Lecture notes: a nanobody against a bacterial DUF1292 domain-containing protein

Target, a DUF1292 domain-containing protein from bacteria: MPYRFEREARTPYSEVFIIEDEEGNEVGRVDIHFTPSVTYATLCVQDGMDEEAVQDLISQIDERLVMTTDPYREDFVVTVWKGREAGVYSDEDEETEEELDFEDTDNGHRR
Starting binder, a nanobody, with residues counted straight along the chain as for the target: QVQLVESGGGLVQAGGSLRLSCAASESLSSLVAVGWFRQAPGPEREFVATIFLRSGTTYYRNSVKGRFTISRDNAKNTVYLQMNNMKPEDTAVYYCAAETLDPSSETVGYNYWGQGTQVTVSS

Here is the predicted structure of the unmutated complex.
């Protein structure tokens, strides 16, 4: 199934995407760094994603997001981590009700 | 800007076959993917099939696997959907959609759409 990508951030040499399945469920994120020769990415995916699904996702990232941006890359090197986002911390942020429930007010945490 | 024109829709009996065509206004090599979506009476379009044009990799909705085949003809800038063993539940308006990379867009996905072609499967 084709994955969906939501762009979270972009610079002249990097991009961040949230990755969703066809149903809109978040299954991971990818941080992409374009260099003069090699494109590097850090891919974080849910623990339940098997190796075949991870390889398919890497192929879709390359074809849809990397080769479209830099067709002259010499290699695409992906470091894969499995897990879930533990939190989002921001200097300007405040407590939100969708985060993990703590007895004390979250210090700028948003989830 | 990419323009997409569907053709080949119509009425077919259950168990029959129909081939849809999607003609693109520019070379298929400039597109990331072309896919087919359909909308029956109801709120949402559903994914049917897609082909990623650099690799040739295809994806299908589970309910159409083995019955539908997506293919392309680069010389004609056209993508096809061959629909075999059709069922009444395949009745819908079929849309061709294309994906290009747009760095200014927050959503990466099919960003050009055709006008649709009606497919009706009679029992």

Every structure and every outcome below is computed; no experiment stands behind any of them.

1. The first trial makes three edits to the starting design: Val32Asn in CDR1, with Glu106Asp + Thr107Pro in CDR3. Together they are expected to hurt binding badly, so the working design stays as it was. In that design, Val32 packs against the target's Arg64 and Thr68, Glu106 pairs backbone to backbone with target Arg7, and Thr107 hydrogen-bonds to target Glu6. The model finds no reliable placement for the variant, so its new contacts cannot be read. One possible factor is that Asn32 puts a polar group where an oily side chain had packed, but the trial does not separate the three edits.

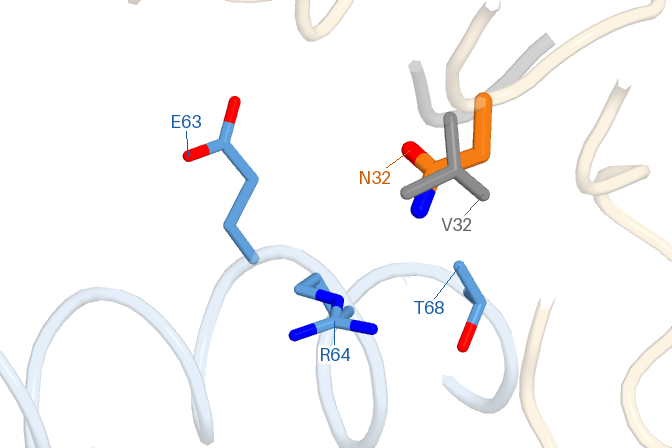
Val32Asn in close-up, with the old side chain in gray, the new one in orange and target residues Glu63, Arg64 and Thr68 in blue. Each close-up shows one of several predicted models, with close polar atoms joined by dashes; some don't hold up in repeat predictions, and the text doesn't count them.

2. Next come Phe52Trp in CDR2 and Glu99Tyr + Ser105Asp in CDR3. The variant is expected to be a much weaker binder, and the working design is unchanged. Before the edits, Phe52 packs on the target's Pro2, Glu63 and Arg64, Glu99 forms a salt bridge with target Arg64, and the backbone of Ser105 hydrogen-bonds to target Arg7. Again the variant has no dependable pose. Tyr99 carries no negative charge to pair with Arg64, which may contribute to the loss, though either of the other edits could matter as much.

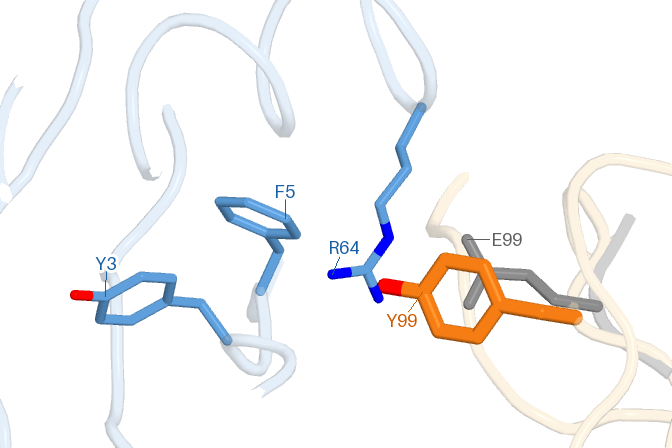
Glu99Tyr, laid onto the earlier design's pose, with target residues Tyr3, Phe5 and Arg64.

3. This trial combines Leu31Phe in CDR1 with Pro103Gly + Ser104Gly in CDR3. Predicted binding is weaker, and the working design is kept. Residue 31 has no steady contact with the target before or after. Pro103 starts with a backbone hydrogen bond to target Arg7 and packing on target Arg10; Gly103 keeps only a marginal touch on Arg10. Gly104 gains only faint contacts with those two arginines. Elsewhere, binder Arg54 loses its packing on target Glu63, and binder Tyr59 loses Met1 and Pro2. Glycine has no side chain to pack with, a likely part of the loss at position 103.

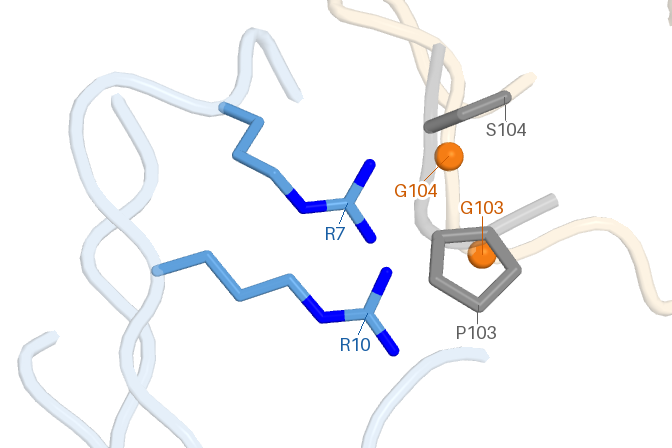
Pro103Gly and Ser104Gly, with target residues Arg7 and Arg10.

4. The edits here are Phe52Lys in CDR2 and Glu99Leu + Pro103Ser in CDR3. They are predicted to be strongly deleterious as a set, so the working design carries on unaltered. They replace an aromatic ring that packs on the target's Pro2, Glu63 and Arg64, an acid that pairs with Arg64, and a proline that meets Arg7 and Arg10. No trustworthy pose emerges for the variant. Charge offers a plausible reason: the set removes the acid facing target Arg64 and brings a positive lysine into the same neighborhood.

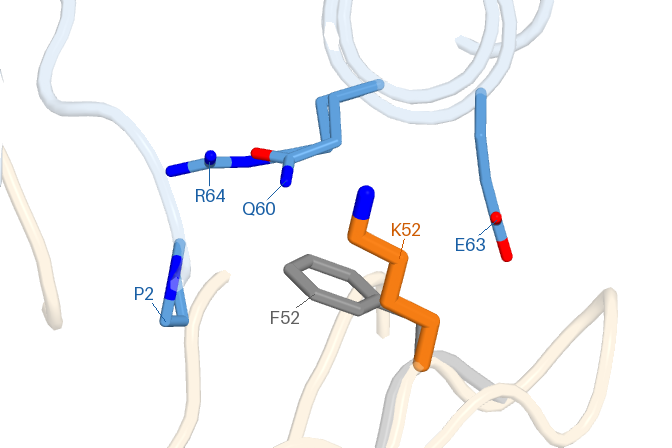
Phe52Lys, laid onto the earlier design's pose, with target residues Pro2, Gln60, Glu63 and Arg64.

5. Tyr59Phe in CDR2 is now joined by Pro103Ala + Ser105Thr in CDR3. This combination is predicted to impair binding severely, and it is not carried forward. Tyr59 had packed on the target's Met1, Pro2 and Asp56 and hydrogen-bonded to Asp56 and Gln60; Phe59 keeps only the packing on Asp56. Ala103 has no steady contact, while Thr105 retains the backbone hydrogen bond to target Arg7. Binder Asp102 also loses its backbone bond to Arg7. Phenylalanine lacks tyrosine's hydroxyl, which probably explains the missing hydrogen bonds, but not necessarily the whole decline.

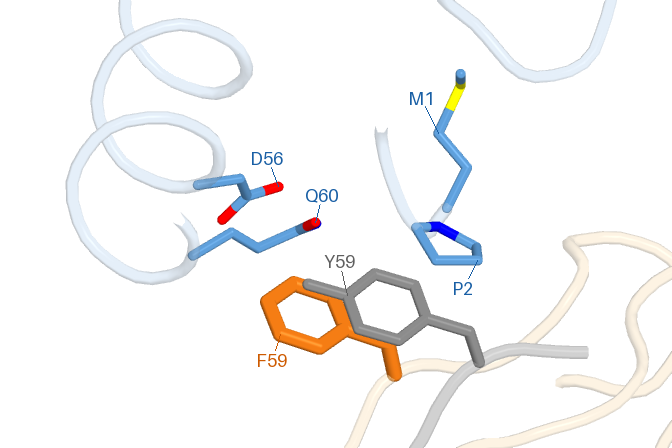
Tyr59Phe, with target residues Met1, Pro2, Asp56 and Gln60.

6. Three neighboring CDR3 positions change: Asp102Glu + Glu106Gln + Thr107Arg. The result is predicted to be neutral, and the working design remains in place. Glu102 keeps the backbone hydrogen bond to target Arg7. Gln106 keeps its backbone pairing with Arg7 and adds a hydrogen bond to target Glu6. Arg107 gives up threonine's hydrogen bond to Glu6 for salt bridges with target Glu6 and Glu20, but also sits near the like-charged Arg4. That mixture of attraction and repulsion may help explain why the new contacts bring no clear gain.

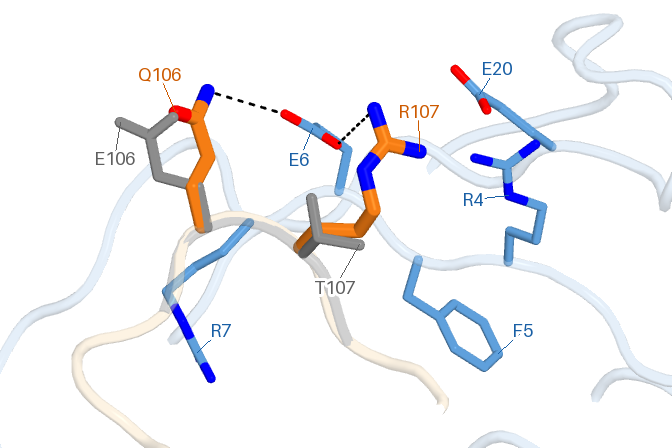
Thr107Arg and Glu106Gln, with target residues Arg4, Phe5, Glu6, Arg7 and Glu20.

7. The CDR3 edits are Ser104Asp + Glu106Asp + Gly109Asp. The variant is expected to be a stronger binder and becomes the working design. Asp104 has no steady contact. Asp106 keeps the backbone pairing with target Arg7 and adds a side-chain salt bridge to it, while Asp109 forms a salt bridge with target Arg4, where Gly109 had made no steady contact. Some packing by binder Arg54 and Tyr59 is lost. The new pairings of acid with arginine are the likeliest source of the gain, although the trial cannot say how much each edit contributes.

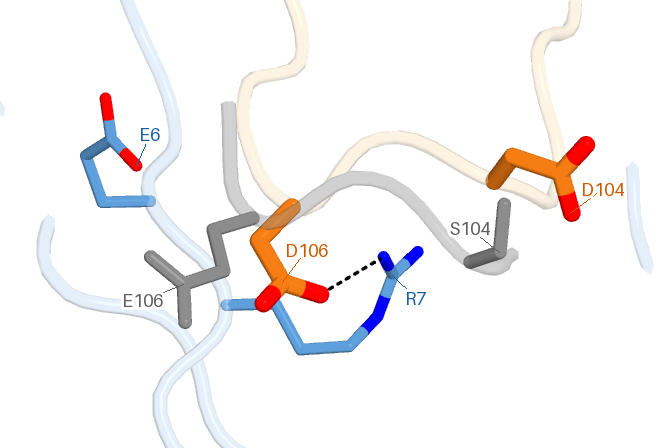
Glu106Asp and Ser104Asp, with target residues Glu6 and Arg7.

8. Built on that design, this trial tests Val32Ile in CDR1, Thr57Lys in CDR2 and Thr107Val in CDR3. Predicted binding is essentially unchanged, and the edits are not carried forward. Ile32 packs on target Arg64 and Thr68 just as Val32 did. Residue 57 shifts from a slight touch on target Glu63 to a slight touch on Ser59. Val107 retains packing on target Arg4 but drops its contacts with Glu6, including the hydrogen bond. Isoleucine and valine are both oily, which fits the preserved contacts at position 32.

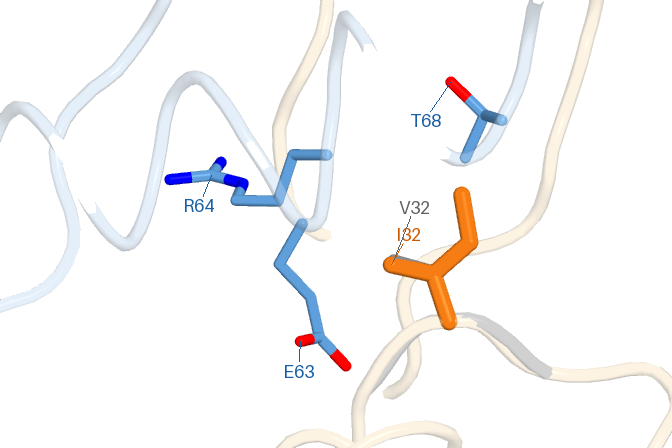
Val32Ile, with target residues Glu63, Arg64 and Thr68.

9. Phe52His in CDR2 is tried with Thr107Arg + Val108Asp in CDR3. The set is expected to hurt binding by a wide margin, leaving the working design untouched. Phe52 had packed on the target's Gln60, Glu63 and Arg64, and Thr107 on Arg4 and Glu6. Val108 had paired backbone to backbone with target Phe5 while packing on Phe5 and Leu65. The variant's own contacts are unresolved. Asp108 would set a charge against those oily target side chains, a plausible problem that the trial does not isolate.

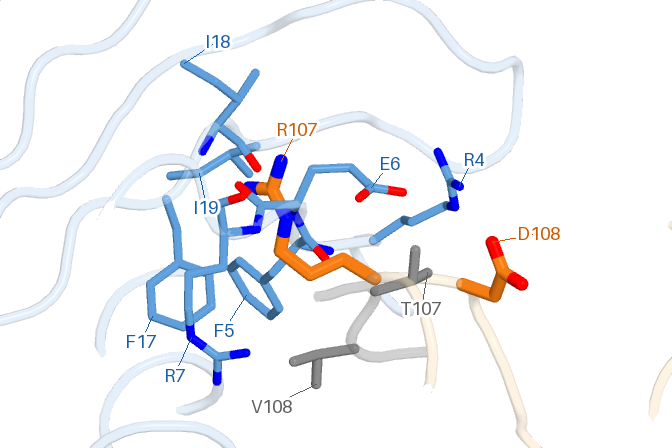
Thr107Arg and Val108Asp, laid onto the earlier design's pose, with target residues Arg4, Phe5, Glu6, Arg7, Phe17, Ile18 and Ile19.

10. Only two edits are made here, both in CDR3: Glu99Thr + Val108Leu. Predicted binding is far weaker, and the working design stands. Glu99 had formed its salt bridge with target Arg64, and Val108 had packed on target Phe5 and Leu65. No settled pose is available to show what replaces those contacts. Threonine is uncharged and cannot restore the salt bridge, a likely contributor. Leucine remains oily but is larger than valine; whether its size matters here is left open.

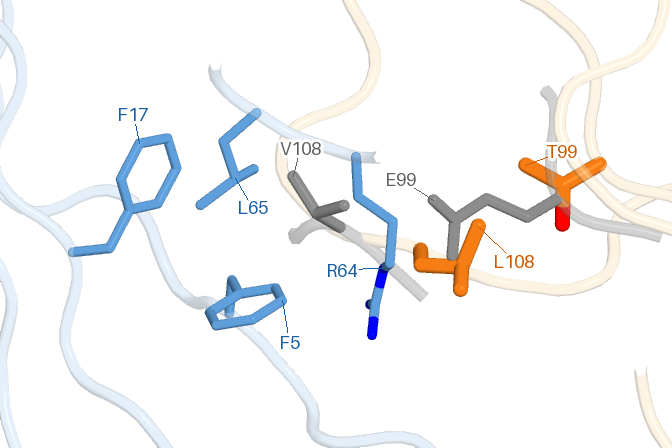
Val108Leu and Glu99Thr, with target residues Phe5, Phe17, Arg64 and Leu65.

11. Val32Ile returns, this time with Asp106Thr + Thr107Val in CDR3. The combination is predicted to be deleterious, and the working design does not change. Ile32 again matches valine's contacts, and Val107 again keeps target Arg4 while losing Glu6. Thr106 preserves the backbone pairing with target Arg7 but not the salt bridge. Since Val32Ile and Thr107Val also occur in the neutral eighth trial, the lost charge at position 106 is the leading suspect. The comparison is imperfect, because that trial also contained Thr57Lys.

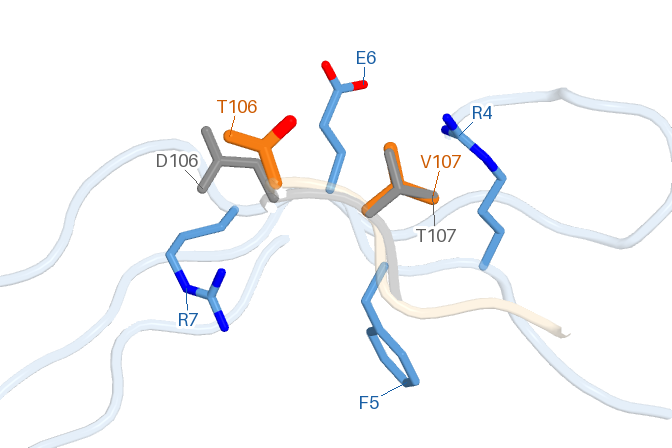
Asp106Thr and Thr107Val, with target residues Arg4, Phe5, Glu6 and Arg7.

12. The edits are Arg54Thr + Tyr59His in CDR2 and Asp106Arg in CDR3. Together they are expected to produce a weaker binder, so none is retained. Thr54 loses arginine's packing on target Met67, and His59 barely reaches Asp56 and Ser59, without tyrosine's hydrogen bond to Asp56. Arg106 keeps the backbone pairing with target Arg7 but loses the salt bridge. Elsewhere, binder Asp104 gains a salt bridge with target Arg10, which does not rescue the result. Placing one positive side chain near another at position 106 is a probable liability.

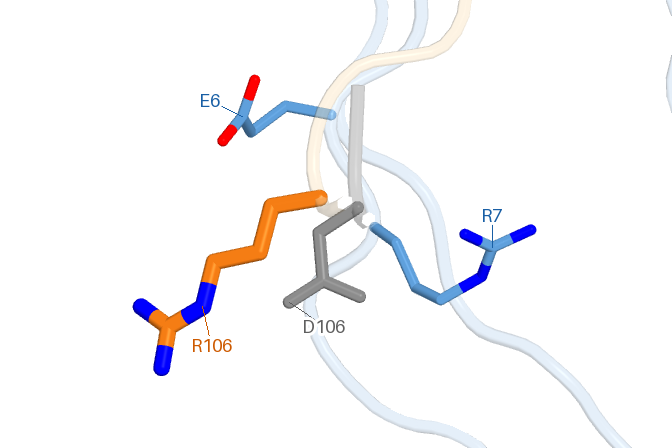
Asp106Arg, with target residues Glu6 and Arg7.

13. Val32Ile and Thr57Lys appear together again, now with Leu53Phe in CDR2. The trio is predicted to improve binding and becomes the working design. Ile32 packs on target Thr68, Phe53 only grazes target Glu63, and Lys57 now hydrogen-bonds to target Ser59 and packs on it. Binder Arg54 also regains packing on Glu63. Lysine's longer polar side chain may help it engage Ser59, but the contacts do not show which edit drives the improvement.

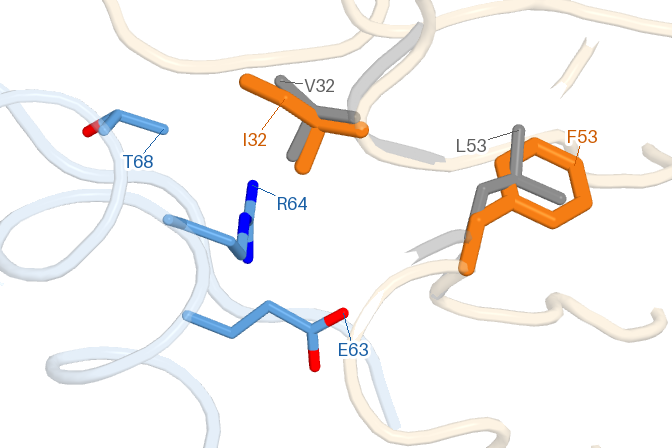
Val32Ile and Leu53Phe, with target residues Glu63, Arg64 and Thr68.

14. Phe52Trp in CDR2 is revisited with Ser105Ala + Asp106Phe in CDR3. This variant is predicted to bind much more weakly, and the working design is retained. Trp52 packs on the same target residues as Phe52: Gln60, Glu63 and Arg64. Ala105 keeps the backbone bond to target Arg7. Phe106 keeps its backbone pairing but loses the salt bridge, while binder Arg54 and Ser55 lose backbone hydrogen bonds to target Glu63. Phenylalanine's lack of charge is one likely cost; the larger tryptophan could be another.

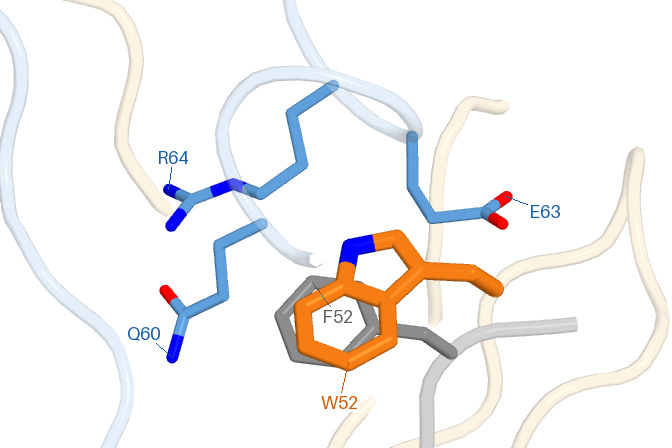
Phe52Trp, with target residues Gln60, Glu63 and Arg64.

15. Three CDR3 edits follow: Asp106Gln + Thr107Tyr + Asp109Ala. They are expected to hurt binding greatly, and the working design is left alone. Gln106 keeps the backbone pairing with target Arg7 and gains a hydrogen bond to Glu6, but has no salt bridge. Tyr107 still packs on target Arg4 and Glu6 without threonine's hydrogen bond. Ala109 barely meets Arg4. Removing two negative charges from an arginine-rich surface is a reasonable explanation, though Tyr107 may also play a part.

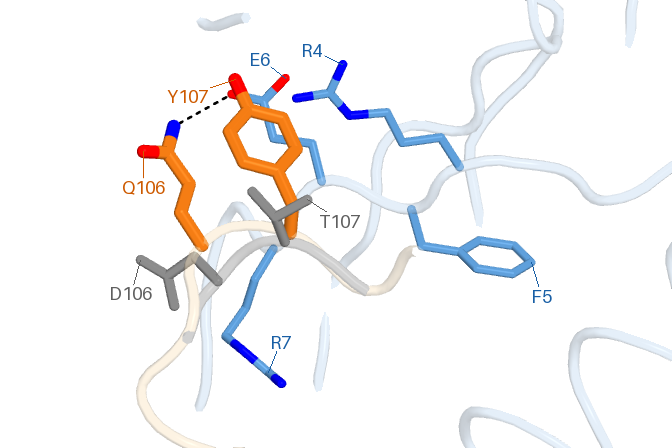
Asp106Gln and Thr107Tyr, with target residues Arg4, Phe5, Glu6 and Arg7.

16. This trial joins Lys57Arg + Tyr59Thr in CDR2 to Leu101Ile in CDR3. It is predicted to be neutral overall, and the working design is kept. Arg57 exchanges lysine's contacts with target Ser59 for a salt bridge with Asp56. Thr59 loses most of tyrosine's packing on Asp56, while Ile101 packs more firmly on target Thr68. Binder Arg54 loses its contacts with Glu63. Gains and losses may roughly cancel.

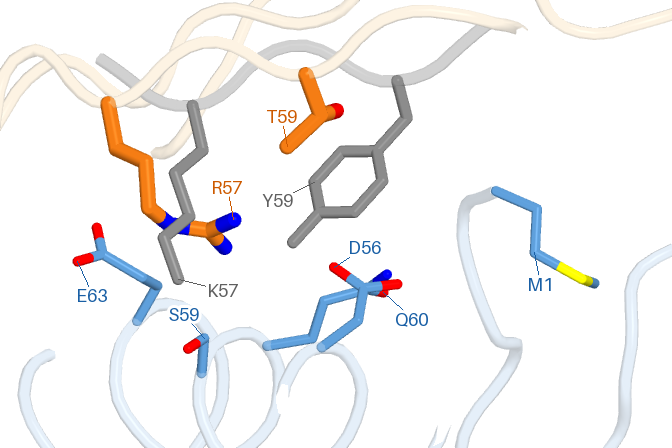
Lys57Arg and Tyr59Thr, with target residues Met1, Asp56, Ser59, Gln60 and Glu63.

17. The edits are Ser55Asn in CDR2 and Ser105Ala in CDR3. Predicted binding is stronger, and this variant becomes the working design. Ser55 had hydrogen-bonded to target Glu63; Asn55 instead hydrogen-bonds to target Ser59 and packs on Glu63. Ala105 keeps the backbone bond to Arg7, so its serine hydroxyl was not needed for that contact. Binder Arg54 gains a salt bridge with Glu63. Asparagine's longer polar side chain may favor the new arrangement, although the two edits are not separated.

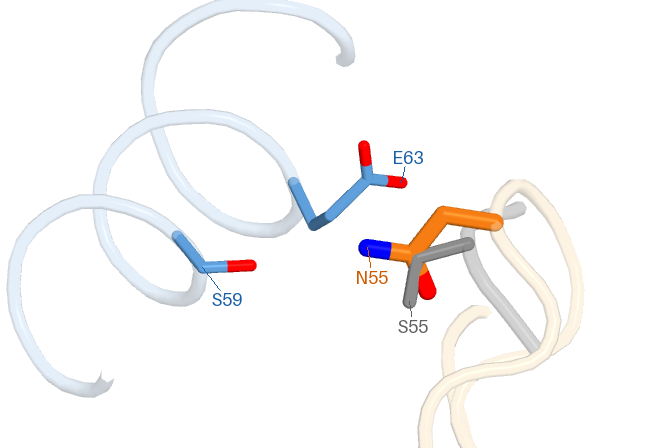
Ser55Asn, with target residues Ser59 and Glu63.

The last working design is also the best overall, and is predicted to bind far more strongly than the starting one. It carries Val32Ile, Leu53Phe, Ser55Asn, Thr57Lys, Ser104Asp, Ser105Ala, Glu106Asp and Gly109Asp: QVQLVESGGGLVQAGGSLRLSCAASESLSSLIAVGWFRQAPGPEREFVATIFFRNGKTYYRNSVKGRFTISRDNAKNTVYLQMNNMKPEDTAVYYCAAETLDPDADTVDYNYWGQGTQVTVSS

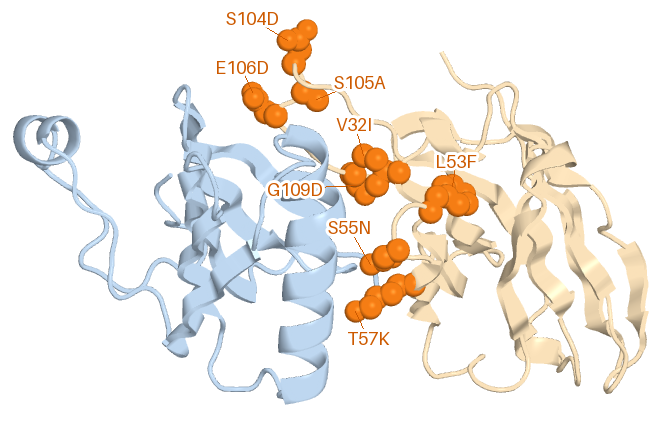
The whole final complex, with the target in pale blue, the binder in pale orange and the side chains that differ from the start as orange spheres.

What this target wants from a binder

The predictions favor negative charge in CDR3 facing the target's arginines. Keep Glu99 for Arg64: tyrosine, leucine and threonine each appear there in strongly unfavorable sets. Asp109 suits Arg4. Asp106 arrived with a gain, and the later sets replacing it all fared worse, yet its salt bridge with Arg7 is absent from the final model, where the backbone pairing remains. Its side-chain benefit is therefore less certain.

Around these charges, the interface favors a compact oily residue at 108, against Phe5 and Leu65, and an aromatic phenylalanine at 52, beside Gln60 and Arg64. Tryptophan, lysine and histidine at 52 all occur in poor combinations. Position 32 accepts valine or isoleucine; asparagine is a risk. Pro103 is best kept, since glycine, serine and alanine all accompany losses.

On the helix side, Arg54 can meet Glu63, while Asn55 and Lys57 can reach Ser59. Tyrosine at 59 is a sensible default, though threonine proved tolerable in one set. At 107, threonine is a safe choice, with valine and arginine giving mixed results. Position 105 can be alanine, because its useful contact comes from the backbone. Above all, avoid placing positive charge against the arginines or removing the acids that meet them. Most edits were tested in groups, so these are preferences to test singly, not settled rules.